Interviewer: A leucine sits in the middle of this helical site, with acidic residues on either side. It belongs to a globin domain-containing protein from Gammaproteobacteria, and the sequence may cover just one domain.

The target is: MNTVALFNDSFEKCLHGRYSTFFERFYRNFEQRQPEVRRMFQGTDVQRRYDMFEESILILVDYSANGTASENLERLATLHTSKGATPEMFDEWMDALIQTLREVDPQFDDNAEFAWRDILSTGLEYLKNSARVAIQKSS

The starting minibinder, 73 residues long, is: MELILSLLKDYVRNQAPKNAPEFVSILDNGEVQTMEDLDKFFDSVAKDVEDTSKLEIWRHVVAHVFRRYLEKQ

Folding the sequences together gives this model.
């Protein structure tokens, strides 16, 4: 199984030329799973939310490729913890992403899901650990 | 665009250190302005990188973001 090819093919198929449609469905799915997300993005315009999603993907894939936390990943972690993000919200973010990929691509299968989870998991664990630390400090 | 350039510089310093000063200079001088420039940049960086599997994923995502940036111009 070639996770690189699976991820790249799925990413191109699902997001190329259809990014705003994908994004709208993603945020609907994420908000259904985690209603608090609606409050966290209250007042953020739609284009800014698209940019934030895109930047998050870029930063997470960078961490997977580079193996070290960038200044940008640390800023992303701090931003989310300042808004009260929990480790569970990051898990629901990933689940909503997979749900959306399956909805927009009838051929999306378990191998593609594994590739997406494999590529993004290390950066998500960094963010989850930051949220855990922030919760412990506030208690 | 600043995010992409920041991430590219960090990547080459960490993963392609042999020629990192030259790669950083190319980025700082604004020599990567088209999709073709970006492809050539990544092809050059790949020669110095040990793990090209993860580079191929990252360059694919960077290219998507870079293309959207150019379309906004």
């Amino acid at each position: 199984m070639n996770t690189v090819a699976l991820f790249n093919d799925s990413f191109e198929k699902c997001l190329h030329g259809r990014y705003s449609t994908f994004f709208e469905r993603f945020y609907r799915n994420f908000e259904q799973r985690q209603p608090e997300v609606r409050r966290m993005f209250q007042g953020t315009d739609v284009q800014r939310r698209y940019d934030m999603f895109e930047e998050s993907i870029l930063i997470l894939v960078d961490y997977s490729a580079n193996g070290t936390a960038s200044e940008n990943l640390e800023r992303l972690a701090t931003l989310h913890t300042s808004k009260g993000a929990t480790p569970e919200m990051f898990d629901e973010w990933m689940d909503a992403l997979i749900q959306t990929l399956r909805e927009v691509d009838p051929q999306f299968d378990d191998n593609a899901e594994f590739a997406w989870r494999d590529i993004l998991s290390t950066g998500l664990e960094y963010l989850k650990n930051s949220a855990r630390v922030a919760i412990q400090k506030s208690s | 665009m600043e995010l992409i350039l920041s991430l590219l510089k960090d990547y080459v310093r960490n993963q392609a250190p042999k020629n990192a000063p030259e790669f950083v200079s190319i980025l700082d001088n604004g020599e990567v302005q088209t999709m073709e420039d970006l492809d050539k940049f990544f092809d050059s960086v790949a020669k110095d990188v040990e793990d090209t599997s993860k580079l191929e994923i990252w360059r694919h995502v960077v290219a998507h973001v870079f293309r959207r940036y150019l379309e906004k111009q």

How do they meet?

Designer: Every structure and outcome here is computed, and nothing is measured. That leucine, target L58, touches the binder's first helix through L3 and L7, and its fourth through W58, V61, V62 and V65. The starting design is our reference until a candidate beats it.

Interviewer: What happens with the binder mutations L7→M + I57→D?

Designer: The candidate ranks lower, and its pose changes. Binder residue 7 trades target D62 and N72 for F11, I57 and V61, keeping L58. The aspartate loses isoleucine's hold on target V4, F7 and I119, a nonpolar patch that probably disfavors charge.

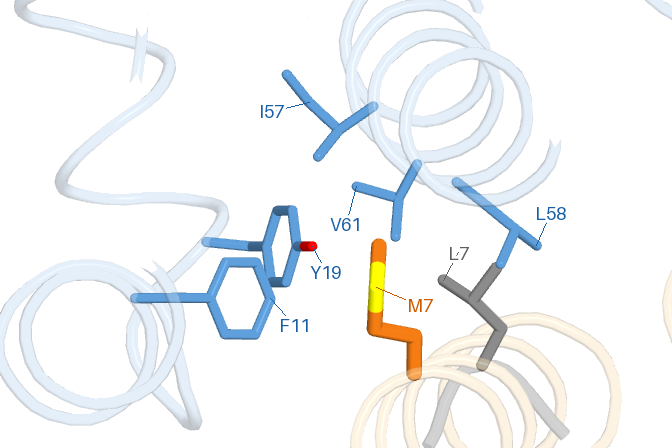
L7→M near target F11, I57, L58 and V61, with the old binder overlaid on the new pose, the old side chain gray, the new orange and target residues blue. Only one of the repeated predictions is pictured each time, with dashes for its possible hydrogen bonds; the text counts only contacts that most of the models share.

Interviewer: And K54→V + R67→I?

Designer: It scores far below the reference, with no reliable placement. Binder K54 normally hydrogen-bonds to target S64 and touches A65, while R67 grazes target H16. Both replacements are branched and nonpolar, but neither can be singled out.

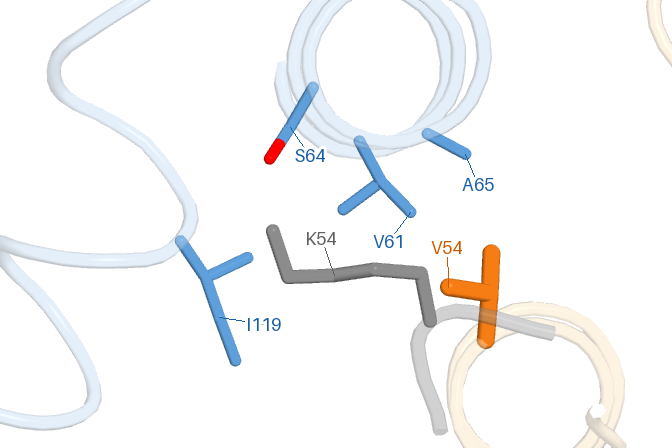
K54→V beside target V61, S64, A65 and I119.

Interviewer: How about Y11→K + H60→Y + K72→E?

Designer: By the score it is far inferior, again without a trustworthy pose. In the reference, binder Y11 rests on target A65 and N66, H60 hydrogen-bonds to target E12, and K72 forms a salt bridge with target D51. Glutamate may repel that aspartate.

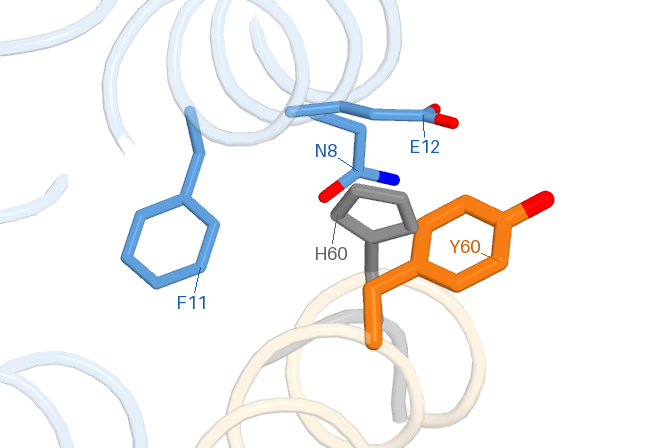
H60→Y beside target N8, F11 and E12.

Interviewer: What does Q15→R + S53→D do?

Designer: It ranks higher and becomes the reference. Arginine stays against target N66, though without glutamine's hydrogen bonds. Aspartate settles on target V4, which serine only brushed, and binder W58 gains target L58. Closer packing may outweigh the lost bonds.

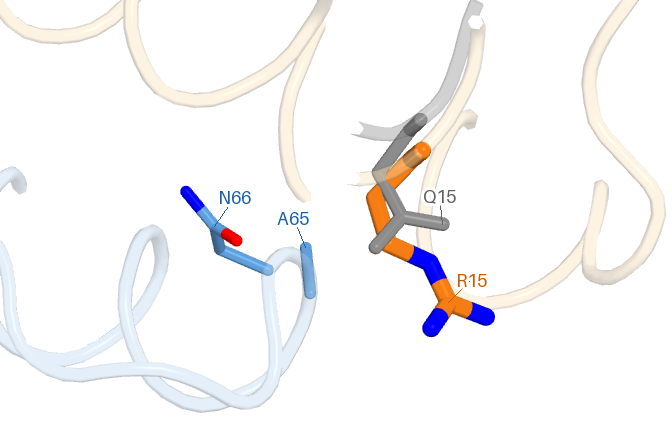
Q15→R beside target A65 and N66.

Interviewer: And D10→Y + I57→Y?

Designer: This ranks much lower, in a different pose. Binder residue 10, once at the fringe near target N66, now meets target F11, L15 and Y19 and hydrogen-bonds to E54. Binder residue 57 leaves its nonpolar patch for target E55, so the new contacts may cost an anchor.

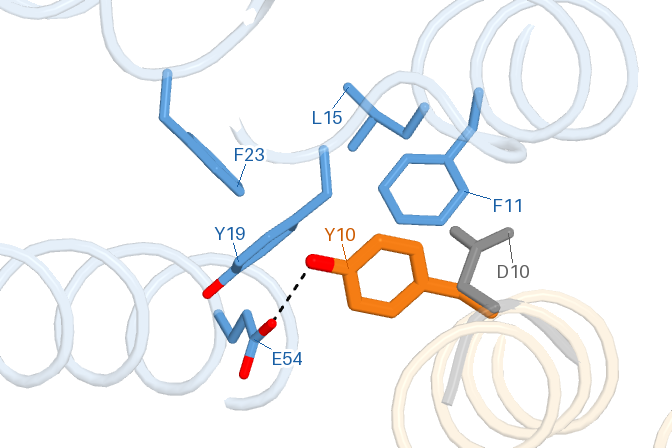
D10→Y near target F11, L15, Y19, F23 and E54, with the old binder overlaid on the new pose.

Interviewer: Where does D53→N + H64→R land?

Designer: Far below the reference in score. Asparagine keeps target V4. Arginine keeps target F11 but swaps histidine's hydrogen bond to E54 for a salt bridge with E12, and binder H60 loses target F11. Compact histidine may fit better there.

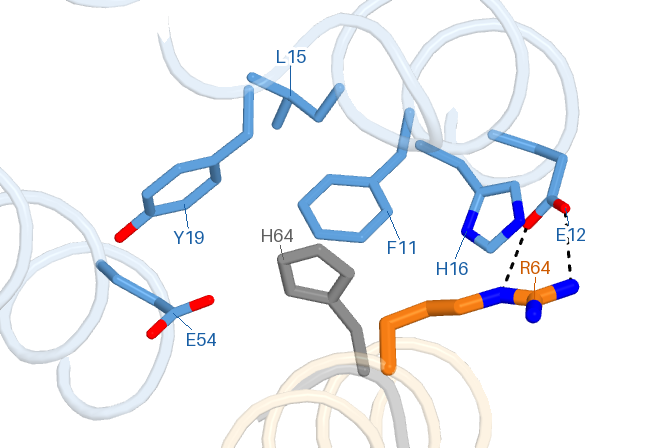
H64→R among target F11, E12, L15, H16, Y19 and E54.

Interviewer: What about D10→K + W58→M + V65→T?

Designer: The score marks it as greatly inferior. Lysine gains hydrogen bonds to target T68, but methionine keeps only D62 of tryptophan's target partners, dropping L58, V61 and A65. Threonine hardly reaches target L58, where valine rested. Thinner coverage of the center is a plausible cause.

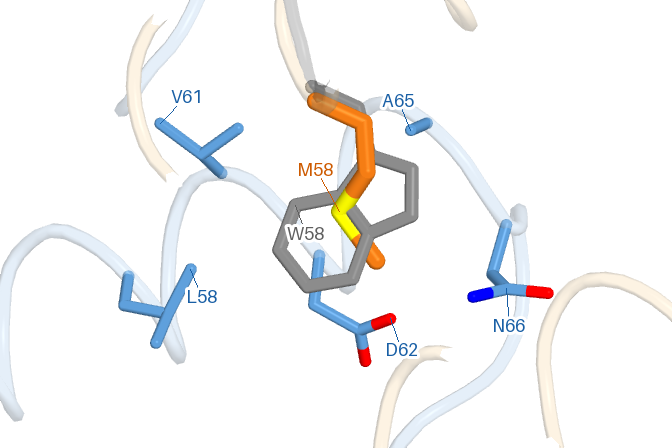
W58→M beside target L58, V61, D62, A65 and N66.

Interviewer: And Y11→F + K72→Q?

Designer: That pair scores far below the reference. Phenylalanine, lacking only tyrosine's hydroxyl, loosens from target A65 and N66. Neutral glutamine gives up the salt bridge to target D51. Either loss could matter.

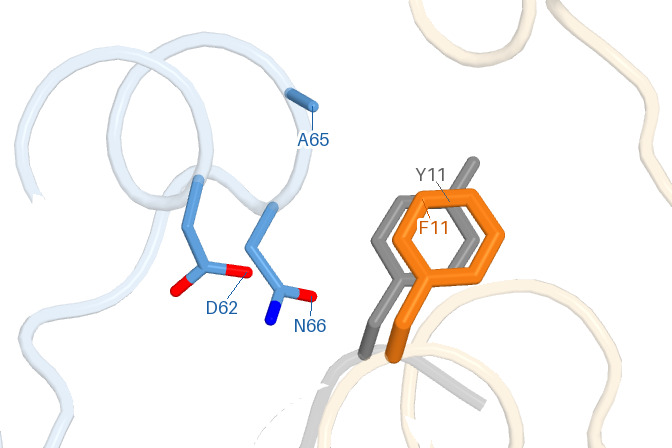
Y11→F beside target D62, A65 and N66.

Interviewer: How does I4→W + K54→Y fare?

Designer: It ranks far lower. Tryptophan, like isoleucine, only skims target L58, while tyrosine adds target V4 and I119 to lysine's A65 contact. However, binder L3 loses target L58 and I59, and binder S6 loses its hydrogen bond to target N72. The bulk may nudge the first helix aside.

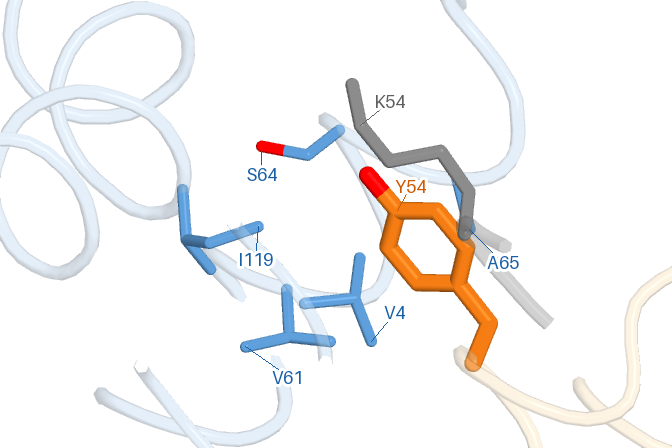
K54→Y among target V4, V61, S64, A65 and I119.

Interviewer: And S6→Q + V62→I + R68→K?

Designer: It is inferior by a wide margin in score. Isoleucine improves contact with target L58, but glutamine drops serine's hydrogen bond to target N72. Lysine bridges only to target E54, whereas arginine also reaches D51 and Y19, probably thanks to its broader charged tip.

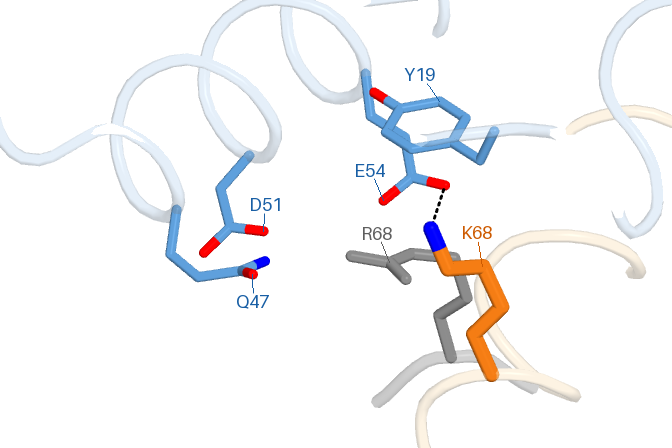
R68→K beside target Y19, Q47, D51 and E54.

Interviewer: What comes of P21→S + F42→L + W58→Y?

Designer: This scores far above the reference and replaces it. Tyrosine keeps tryptophan's contacts with target L58, V61, D62 and A65 and adds a hydrogen bond to D62. That is an appealing explanation, but binder residues 21 and 42, with no steady target contact before or after, could contribute through the fold.

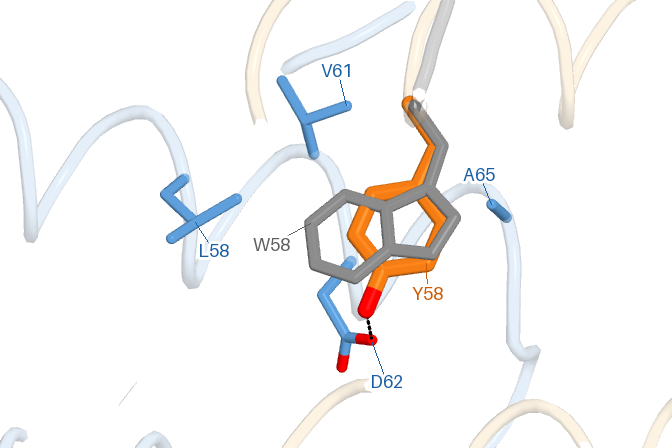
W58→Y beside target L58, V61, D62 and A65.

Interviewer: And E56→Q + I57→P + Y58→Q?

Designer: The candidate ranks much lower. Binder Q56 moves closer to target V4, but proline loses target I119 and may distort the helix. Binder Q58 still hydrogen-bonds to target D62 while losing L58, V61 and A65, suggesting that the bond needs a ring's packing alongside it.

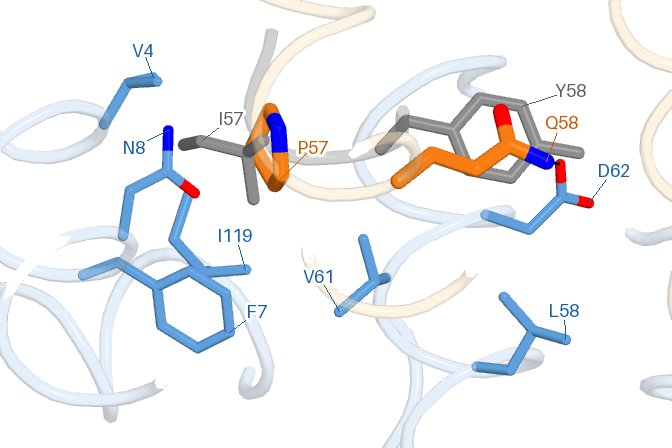
I57→P + Y58→Q among target V4, F7, N8, L58, V61, D62 and I119.

Interviewer: What about L3→E + Y58→W + R68→M?

Designer: It scores far below the reference and finds no dependable pose. Glutamate replaces a leucine lying on target E55, L58, I59 and N72, and methionine cannot keep arginine's salt bridges to target D51 and E54. Tryptophan docked in earlier references, so those two mutations seem likelier causes.

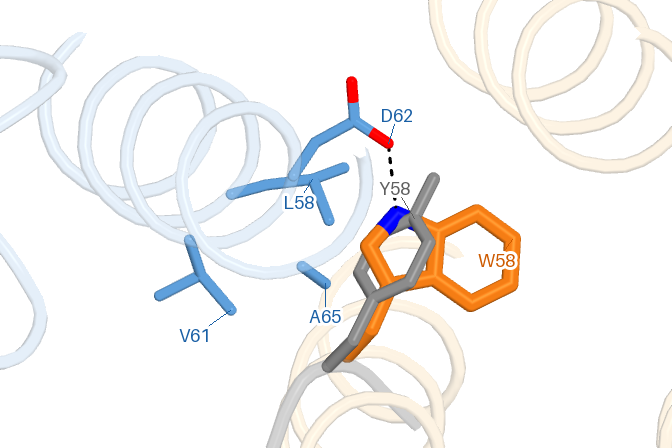
Y58→W beside target L58, V61, D62 and A65.

Interviewer: And L3→V + Y11→L + K72→G?

Designer: Far inferior, by the score. Valine loses target L58 and only grazes leucine's other partners. Binder L11 loses target A65 and scarcely meets N66, and glycine abandons target D51. All three may simply be too short.

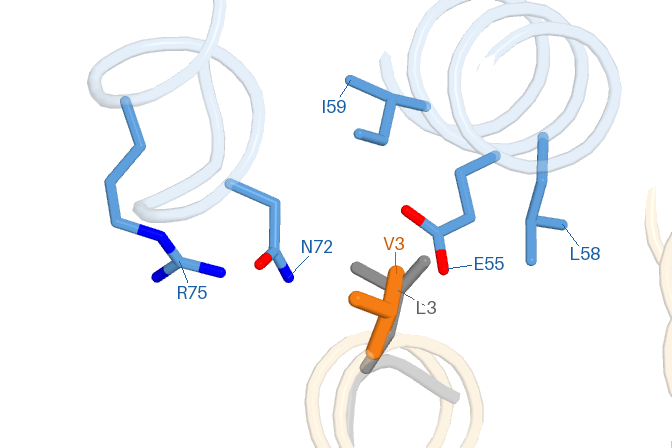
L3→V near target E55, L58, I59, N72 and R75.

Interviewer: Where does L55→F + V65→R stand?

Designer: It ranks higher and is the new reference. Arginine keeps valine's contact with target L58 and forms salt bridges with D51 and E54, although binder R68 gives up D51. Its nonpolar stem and positive tip seem suited to this boundary. Binder residue 55 has no steady target contact either way, but an indirect effect remains possible.

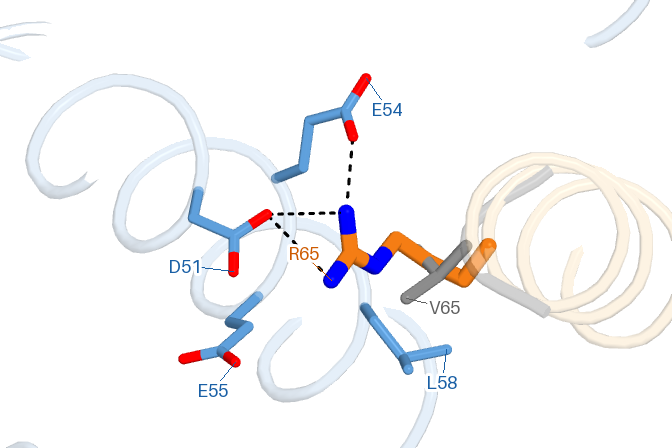
V65→R beside target D51, E54, E55 and L58.

Interviewer: And D53→V + I57→D?

Designer: This scores far below the reference. Valine still touches target V4, and aspartate still touches target V4, F7 and I119, so the contacts alone don't explain it. Burying a charge against that patch is a likely cost.

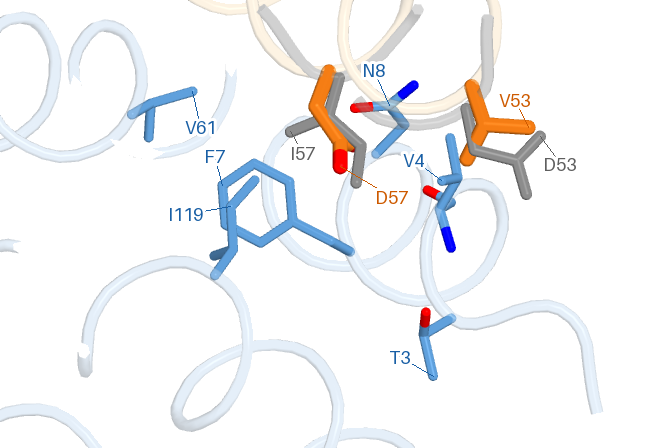
I57→D + D53→V among target T3, V4, F7, N8, V61 and I119.

Interviewer: Which design is best overall?

Designer: The one carrying Q15→R + P21→S + F42→L + S53→D + L55→F + W58→Y + V65→R. It ranks far higher than the start, with a confidently predicted interface.

Its sequence is: MELILSLLKDYVRNRAPKNASEFVSILDNGEVQTMEDLDKFLDSVAKDVEDTDKFEIYRHVVAHRFRRYLEKQ

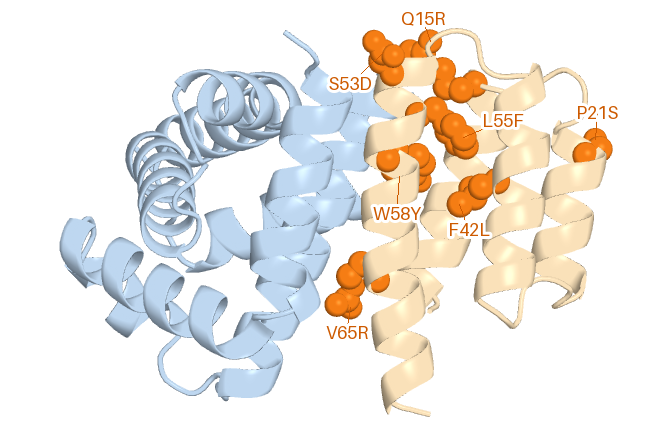
The final complex, with the target pale blue, the binder pale orange and side chains differing from the start as orange spheres.

Interviewer: What does this target want from a binder?

Designer: The predictions favor a nonpolar center with well-placed polar partners around it, though mutations came in groups and individual roles are inferred. Binder L3, L7 and V61 cover target L58, and binder I57 fills the target's V4, F7 and I119 patch. Binder position 58 suits an aromatic ring, preferably tyrosine, which hydrogen-bonds to target D62.

Around that center, binder R65, R68 and K72 offer positive charge to target D51 and E54, and binder H60 and H64 flank target F11. Binder S6 bonds to target N72, while binder Y11, N14 and R15 gather at target N66.

The predictions argue against charge or proline at binder position 57, shorter side chains at 3 and 11, losing the ring at 58 or the positive charge at 68 or 72, and bulk that gains contacts by displacing established ones.